# Mutations in a minibinder against eIF-1

Target, eukaryotic translation initiation factor eIF-1: MSIENLKSFDPFADTGDDETATSNYIHIRIQQRNGRKTLTTVQGVPEEYDLKRILKVLKKDFACNGNIVKDPEMGEIIQLQGDQRAKVCEFMISQLGLQKKNIKIHGF

Starting design, a 68-residue minibinder: GYKEYDTDNLDFMRDEVLYMKKQGEKFKGEIRFYAKDNEERYYDLSIFNGMSDEEIDKVFDRLRRLQQ

Predicted complex (target, then binder):
């Protein structure tokens, strides 16, 4: 296969799925806050999803608080009270139809 | 850095502001929340620069009264 190396030598160059566009992961991260308090952040949810509606469902289903934050560099980010990483990942796969291969869970 | 928050829980938002202060962050941006009459309200984050924790608490007490 002849490859035009426009994006530098990518360690993922031998992708079995022939992913030709820039791959964007959904990043689920954990942050330590004060004491035992933690915060889960979700970054990179595709634009076709309504983040306000998603947050409303997540807060209800997980019994937690949350915010949406707009950041000029990172875009729109969902913040959830507590360590919700596993629950959010499952929600995205089962309820939103997102693929696990496109979700990156940090802090494990 | 500049941030815009959209919140419906001012206690959760207060915790975020106190955390940013503890990290030494300079506040820039705004908080959007909804008052009792579903009226959209904006609060300038830069107001928190230089405030003590107690002063921040008092600001959030006032904002919560707009939701009562």
């Amino acid at each position: 296969m002849s490859i035009e190396n426009l994006k530098s030598f990518d360690p993922f160059a031998d992708t079995g799925d022939d992913e030709t566009a820039t791959s964007n992961y959904i990043h689920i991260r954990i942050q330590q806050r004060n004491g035992r308090k933690t915060l889960t952040t979700v970054q990179g949810v595709p634009e076709e999803y309504d983040l306000k509606r998603i947050l409303k469902v997540l807060k209800k289903d997980f019994a937690c608080n949350g915010n949406i934050v707009k950041d000029p560099e990172m875009g729109e980010i969902i913040q959830l009270q507590g360590d919700q990483r596993a629950k959010v990942c499952e929600f995205m796969i089962s309820q939103l139809g997102l693929q696990k291969k496109n979700i990156k869970i940090h802090g494990f | 850095g500049y941030k815009e928050y959209d919140t419906d829980n001012l206690d959760f938002m207060r915790d975020e502001v106190l955390y940013m202060k503890k990290q030494g962050e300079k506040f820039k941006g705004e908080i959007r929340f909804y008052a009792k009459d579903n009226e959209e309200r904006y609060y300038d984050l830069s107001i928190f620069n230089g405030m003590s924790d107690e002063e921040i608490d008092k600001v959030f007490d006032r904002l919560r009264r707009l939701q009562q």

The site centred on the target strand from Gly66 to Asp71. The binder's first strand paired with it through backbone hydrogen bonds, from Glu4 to target Lys70 and from Asp6 to target Ile68. The binder's first helix set Phe12 against the target's sheet, while its Asp15 and Glu16 formed salt bridges with target Lys37 and Arg33, respectively. All structures and effects on binding were computed, not measured.

## Y5F

Y5F was predicted to weaken binding sharply. Tyr5, on the binder's first strand, had rested against target Val69, and the mutant could not be placed reliably. Phenylalanine lacks only the hydroxyl, suggesting a role for that group which the Val69 contact does not explain.

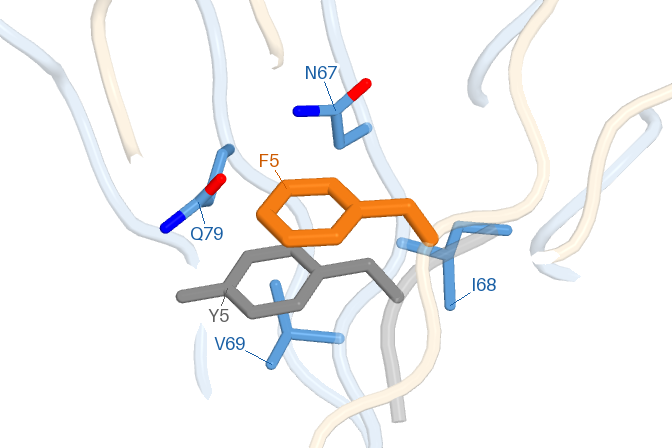
Y5F overlaid on the earlier pose, with the old side chain gray, the new one orange, and target Asn67, Ile68, Val69 and Gln79 blue. These views use one predicted model apiece and draw its polar contacts as dashes; the description keeps to bonds found in a majority of the models.

## E4Q

Computed binding went down with E4Q. This first-strand position kept its backbone hydrogen bond to target Lys70, so the cost may have come from losing a negative charge near that lysine.

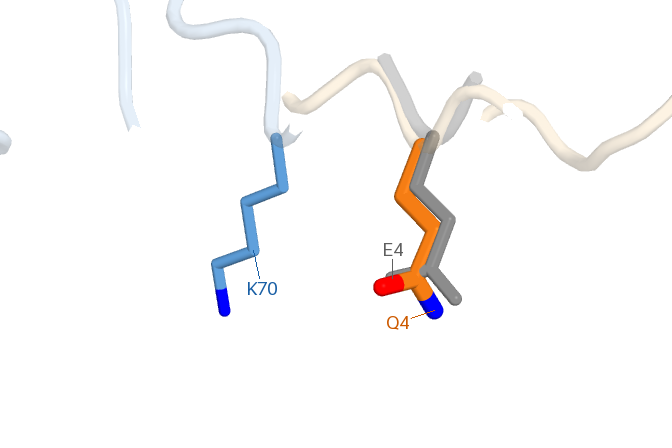
E4Q beside target Lys70.

## K3L

With K3L, computed binding fell steeply. Binder Lys3 had lain against target Val69 and formed a salt bridge with Asp71. Leucine offers a nonpolar surface but no charge, which may be why no dependable complex emerged.

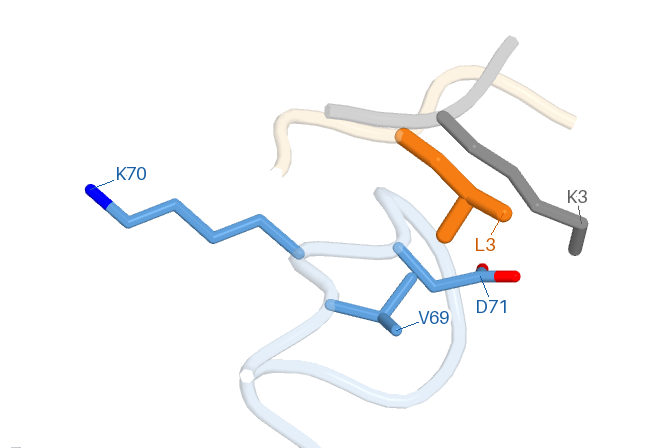
K3L overlaid on the earlier pose, near target Val69, Lys70 and Asp71.

## D6E

D6E left predicted binding about the same. The longer acid preserved the salt bridge to target Lys52 and the backbone bond to Ile68. Its added packing against Lys52 brought no evident benefit, and the binder kept Asp6.

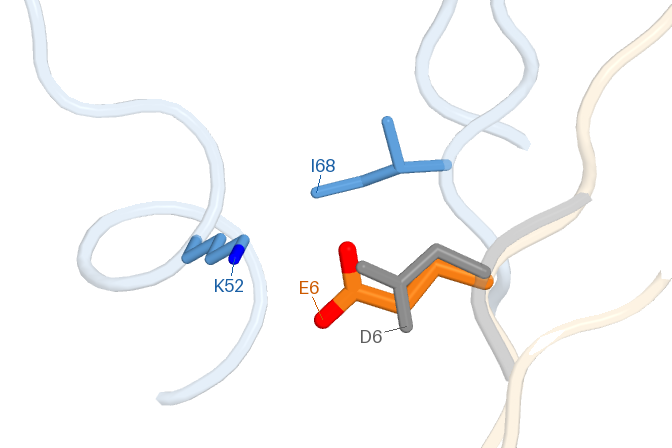
D6E with target Lys52 and Ile68.

## E4V/Y5L/F12N

Together, E4V/Y5L/F12N were predicted to weaken binding greatly, leaving the binder's position uncertain. Glu4 and Tyr5 had engaged target Lys70 and Val69, while Phe12 had covered target Leu39, Asn65, Gly66, Asn67 and Gln81. A small, polar asparagine would probably fill that space poorly, though the loss cannot be assigned to one mutation.

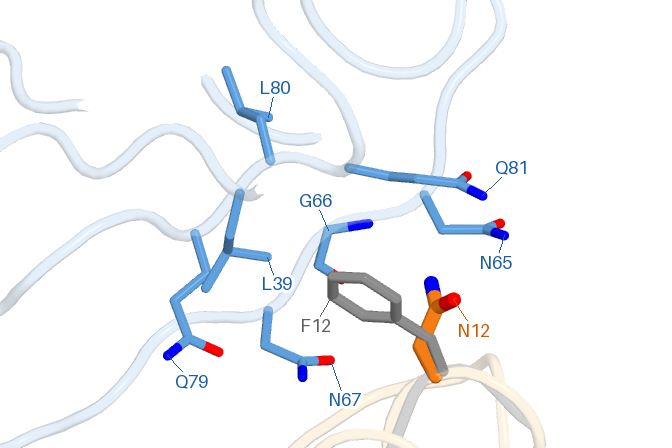
F12N overlaid on the earlier pose, among target Leu39, Asn65, Gly66, Asn67 and Gln81.

## K28E

K28E was predicted to strengthen binding, and this mutant became the working design. Neither residue at this binder loop position made a lasting target contact. The charge reversal may have suited the lysine-rich site from a distance, or helped the binder's own fold.

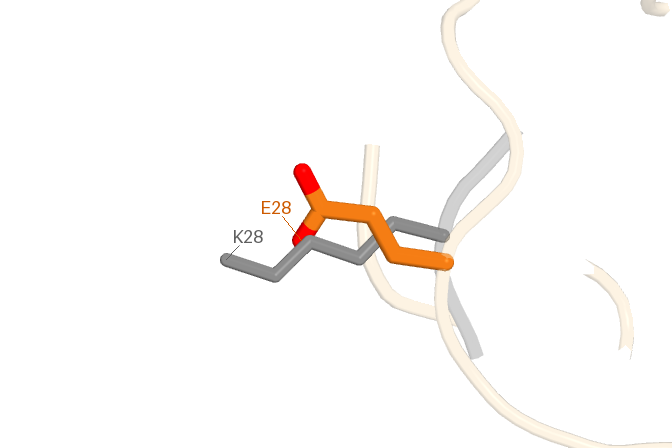
K28E, with no target residue close enough to draw.

## K3R/D6P/F12R

Computed binding dropped far below that of the working design with K3R/D6P/F12R, and no reliable arrangement was found. Proline lacks the amide hydrogen used in strand pairing, so it may have disrupted the bond to target Ile68. Arginine put a charge where binder Phe12 had packed, and at position 3 kept the charge facing target Asp71 but changed its shape. These effects were not separated.

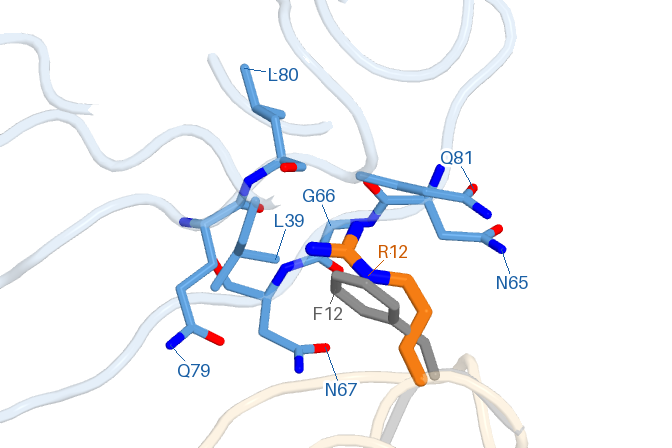
F12R overlaid on the earlier pose, among target Leu39, Asn65, Gly66, Asn67 and Gln81.

## T7Q/L18H/Y34Q

T7Q/L18H/Y34Q brought a large fall in computed binding. Binder Thr7 had hydrogen-bonded to target Asn67, while Leu18 in the first helix and Tyr34 in the second strand had grazed target Asn34 and Lys52, respectively. The mutant had no trustworthy placement, perhaps through a lost hydrogen bond or a disturbed fold.

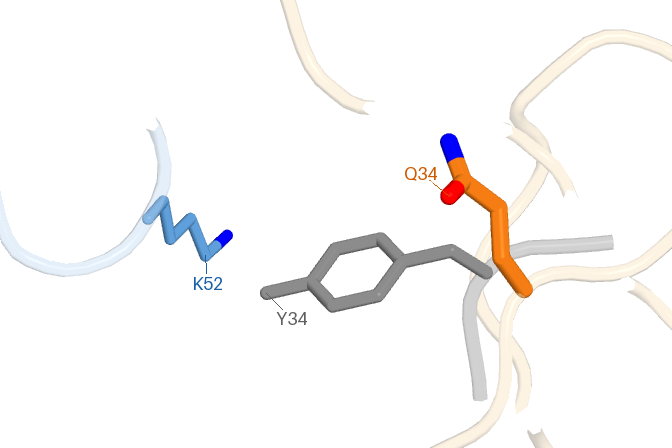
Y34Q overlaid on the earlier pose, near target Lys52.

## K58A

Computed binding went up with K58A, which joined K28E in the working design. This position in the binder's second helix had no persistent target contact before or after, although binder Asp6 gained packing against target Lys52. Removing another positive charge may have eased repulsion from the site.

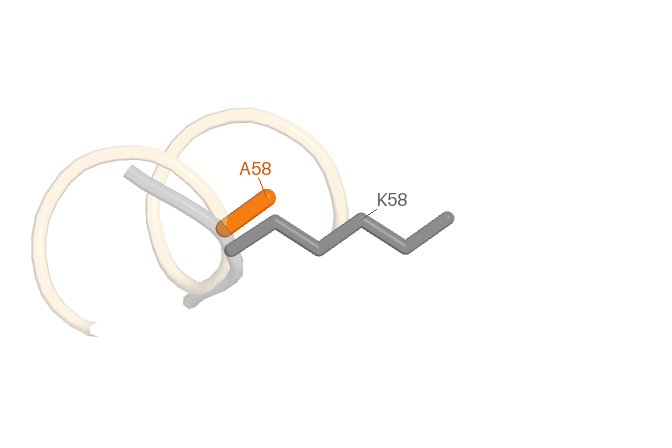
K58A, with no target residue within drawing range.

## E30Y

E30Y made little difference to predicted binding and was set aside. Neither side chain at this second-strand position engaged the target steadily. Elsewhere, binder Glu4 gained packing against target Lys70, and Asp6 traded its packing against target Lys52 for a salt bridge.

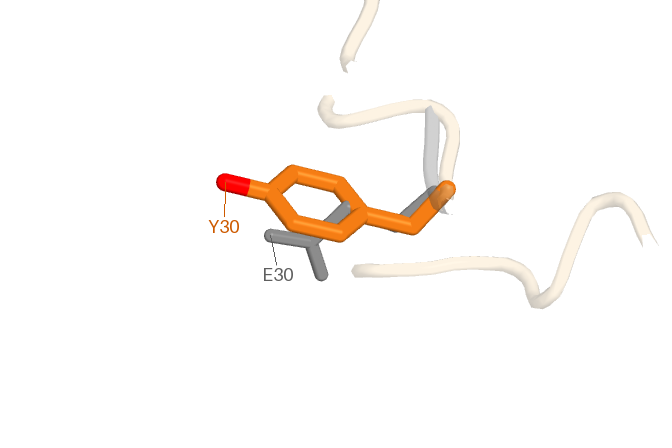
E30Y, with no target residue near enough to show.

## T7Y/Y19E/Y34M

The mutant T7Y/Y19E/Y34M was predicted to bind far more weakly, and its placement was uncertain. It replaced the small threonine bonded to target Asn67 with a bulky ring, removed the first-helix ring lying against target Arg33, and altered Tyr34, which by then skimmed target Leu55 and Lys59. Any of these could have contributed.

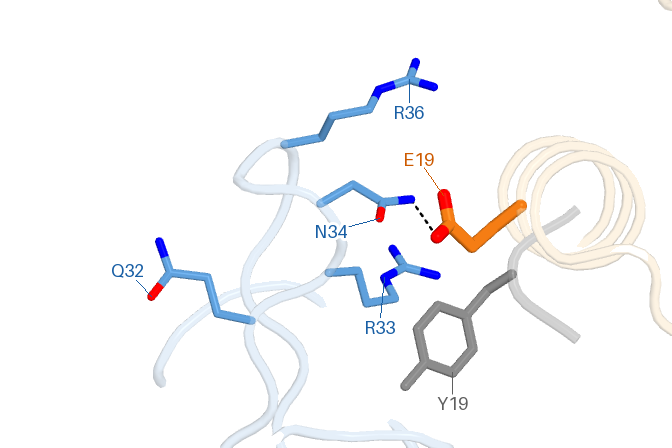
Y19E with target Gln32, Arg33, Asn34 and Arg36.

## Y34R

Y34R alone sent computed binding down sharply. The light contacts with target Leu55 and Lys59 disappeared, binder Tyr2 lost its packing against target Pro72, and Asp6 switched from packing to a salt bridge with target Lys52. The tyrosine may have supported the binder's sheet, and arginine may also have been repelled by the nearby lysines.

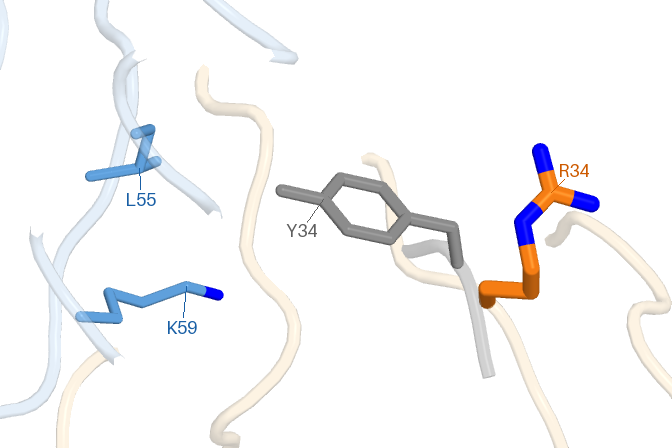
Y34R beside target Leu55 and Lys59.

## K22S/E30Y/I47E

K22S/E30Y/I47E raised computed binding, and all three mutations entered the working design. Ser22, in the binder's first helix, brushed target Asn34, while Tyr30 and the loop residue Glu47 made no sustained contact. Binder Glu4 and Asp6 shifted their contacts just as with E30Y alone, which had been neutral. The gain therefore probably involved K22S, I47E or both, each of which made the binder more negative.

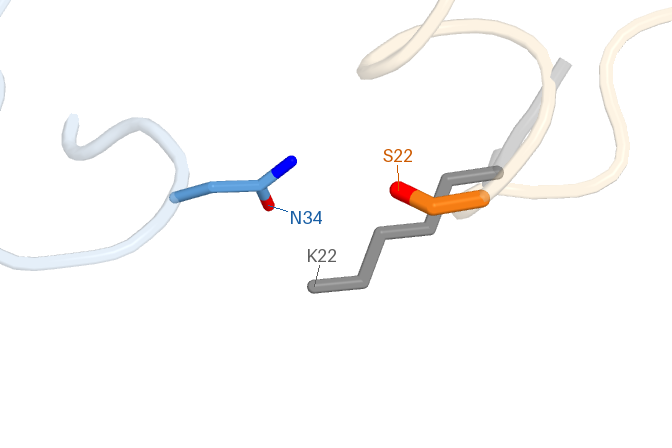
K22S beside target Asn34.

## M13V

M13V was predicted to weaken binding severely. Both residues made only glancing contact with target Asn67, so the contacts do not explain the result. Valine is shorter, branched and less suited to helices, and may have unsettled the binder's first helix.

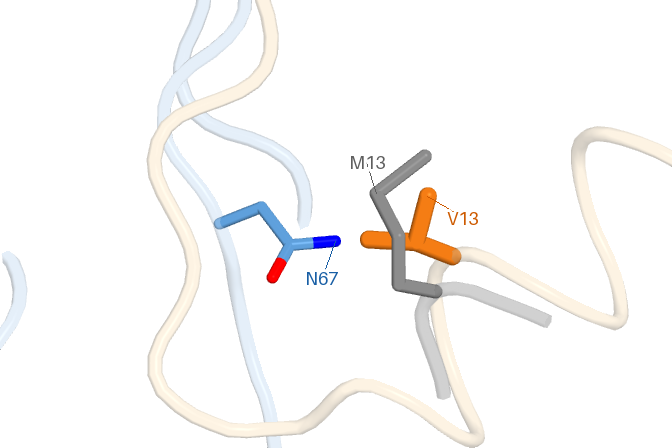
M13V near target Asn67.

## Y5Q

Y5Q cut computed binding heavily, and the complex could no longer be modelled with confidence. Glutamine is polar but lacks the ring that had met target Val69. Taken with Y5F, this suggests that the position needed both the ring and its hydroxyl.

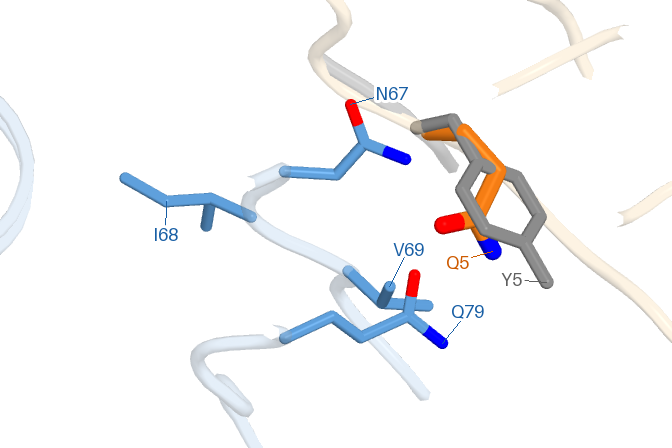
Y5Q overlaid on the earlier pose, with target Asn67, Ile68, Val69 and Gln79.

## D6E in the updated design

Predicted binding was again essentially unchanged by D6E, which was not adopted. As before, glutamate retained the bonds to target Lys52 and Ile68 and added packing against the lysine, whose flexibility may accommodate either acid.

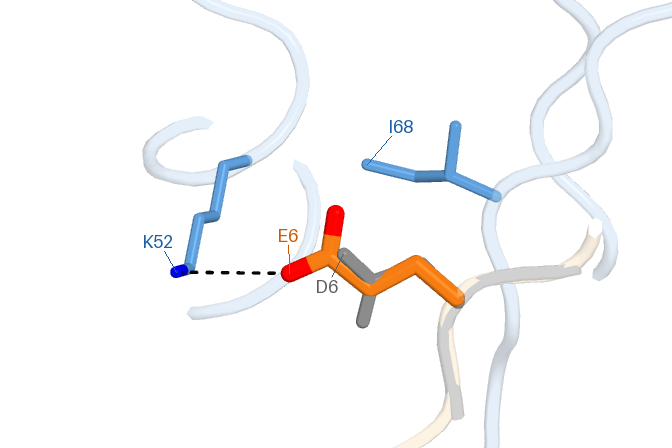
D6E next to target Lys52 and Ile68.

## D8Q

With D8Q, computed binding went down a long way. In the loop after the binder's first strand, the salt bridge from Asp8 to target Lys59 gave way to a hydrogen bond. Since glutamine still reached the lysine, the missing charge was the likely cause.

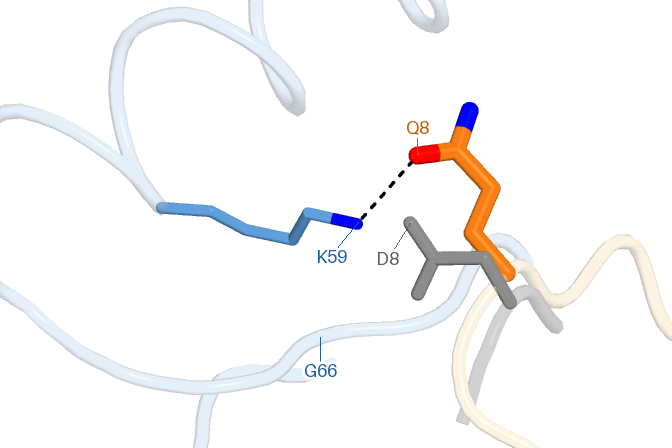
D8Q with target Lys59 and Gly66.

## K22S/K28E/E30Y/I47E/K58A

The best design carried K22S/K28E/E30Y/I47E/K58A. It was predicted to bind far more strongly than the start, with a confidently modelled interface.

Final sequence: GYKEYDTDNLDFMRDEVLYMKSQGEKFEGYIRFYAKDNEERYYDLSEFNGMSDEEIDAVFDRLRRLQQ

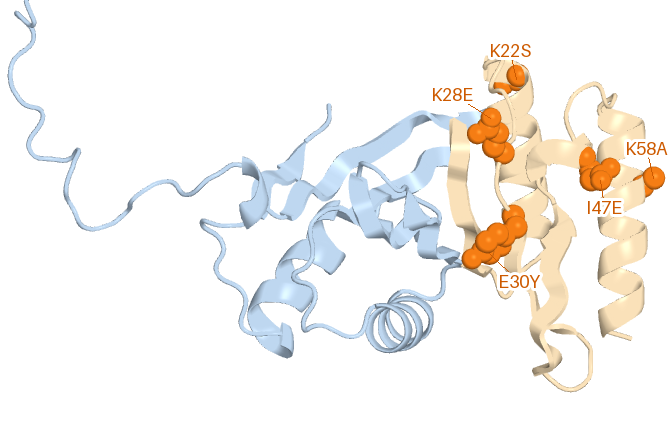
The final complex, with the target pale blue, the binder pale orange and side chains that differ from the start as orange spheres.

## What eIF-1 wants from a binder

The predictions favored a binder strand paired with target Ile68 and Lys70. Its preferred side chains were lysine at position 3 facing target Asp71, glutamate at 4, tyrosine at 5 against target Val69, and either acid at 6 near target Lys52. An acid at position 8 suited target Lys59.

The best design also kept Phe12 against the target's sheet, Thr7 and Asn9 bonded to target Asn67 and Asn65, and Asp15, Glu16 and Tyr19 at target Lys37 and Arg33. None of these was mutated alone, so their individual importance remains an inference. Away from the main contacts, the predictions tended to favor a more negative surface, although losing Glu30 was tolerated.

The computed results argued against neutralizing binder positions 3, 4 or 8, stripping Tyr5 of its ring or hydroxyl, and treating Met13 or Tyr34 as free to change because their target contacts were slight.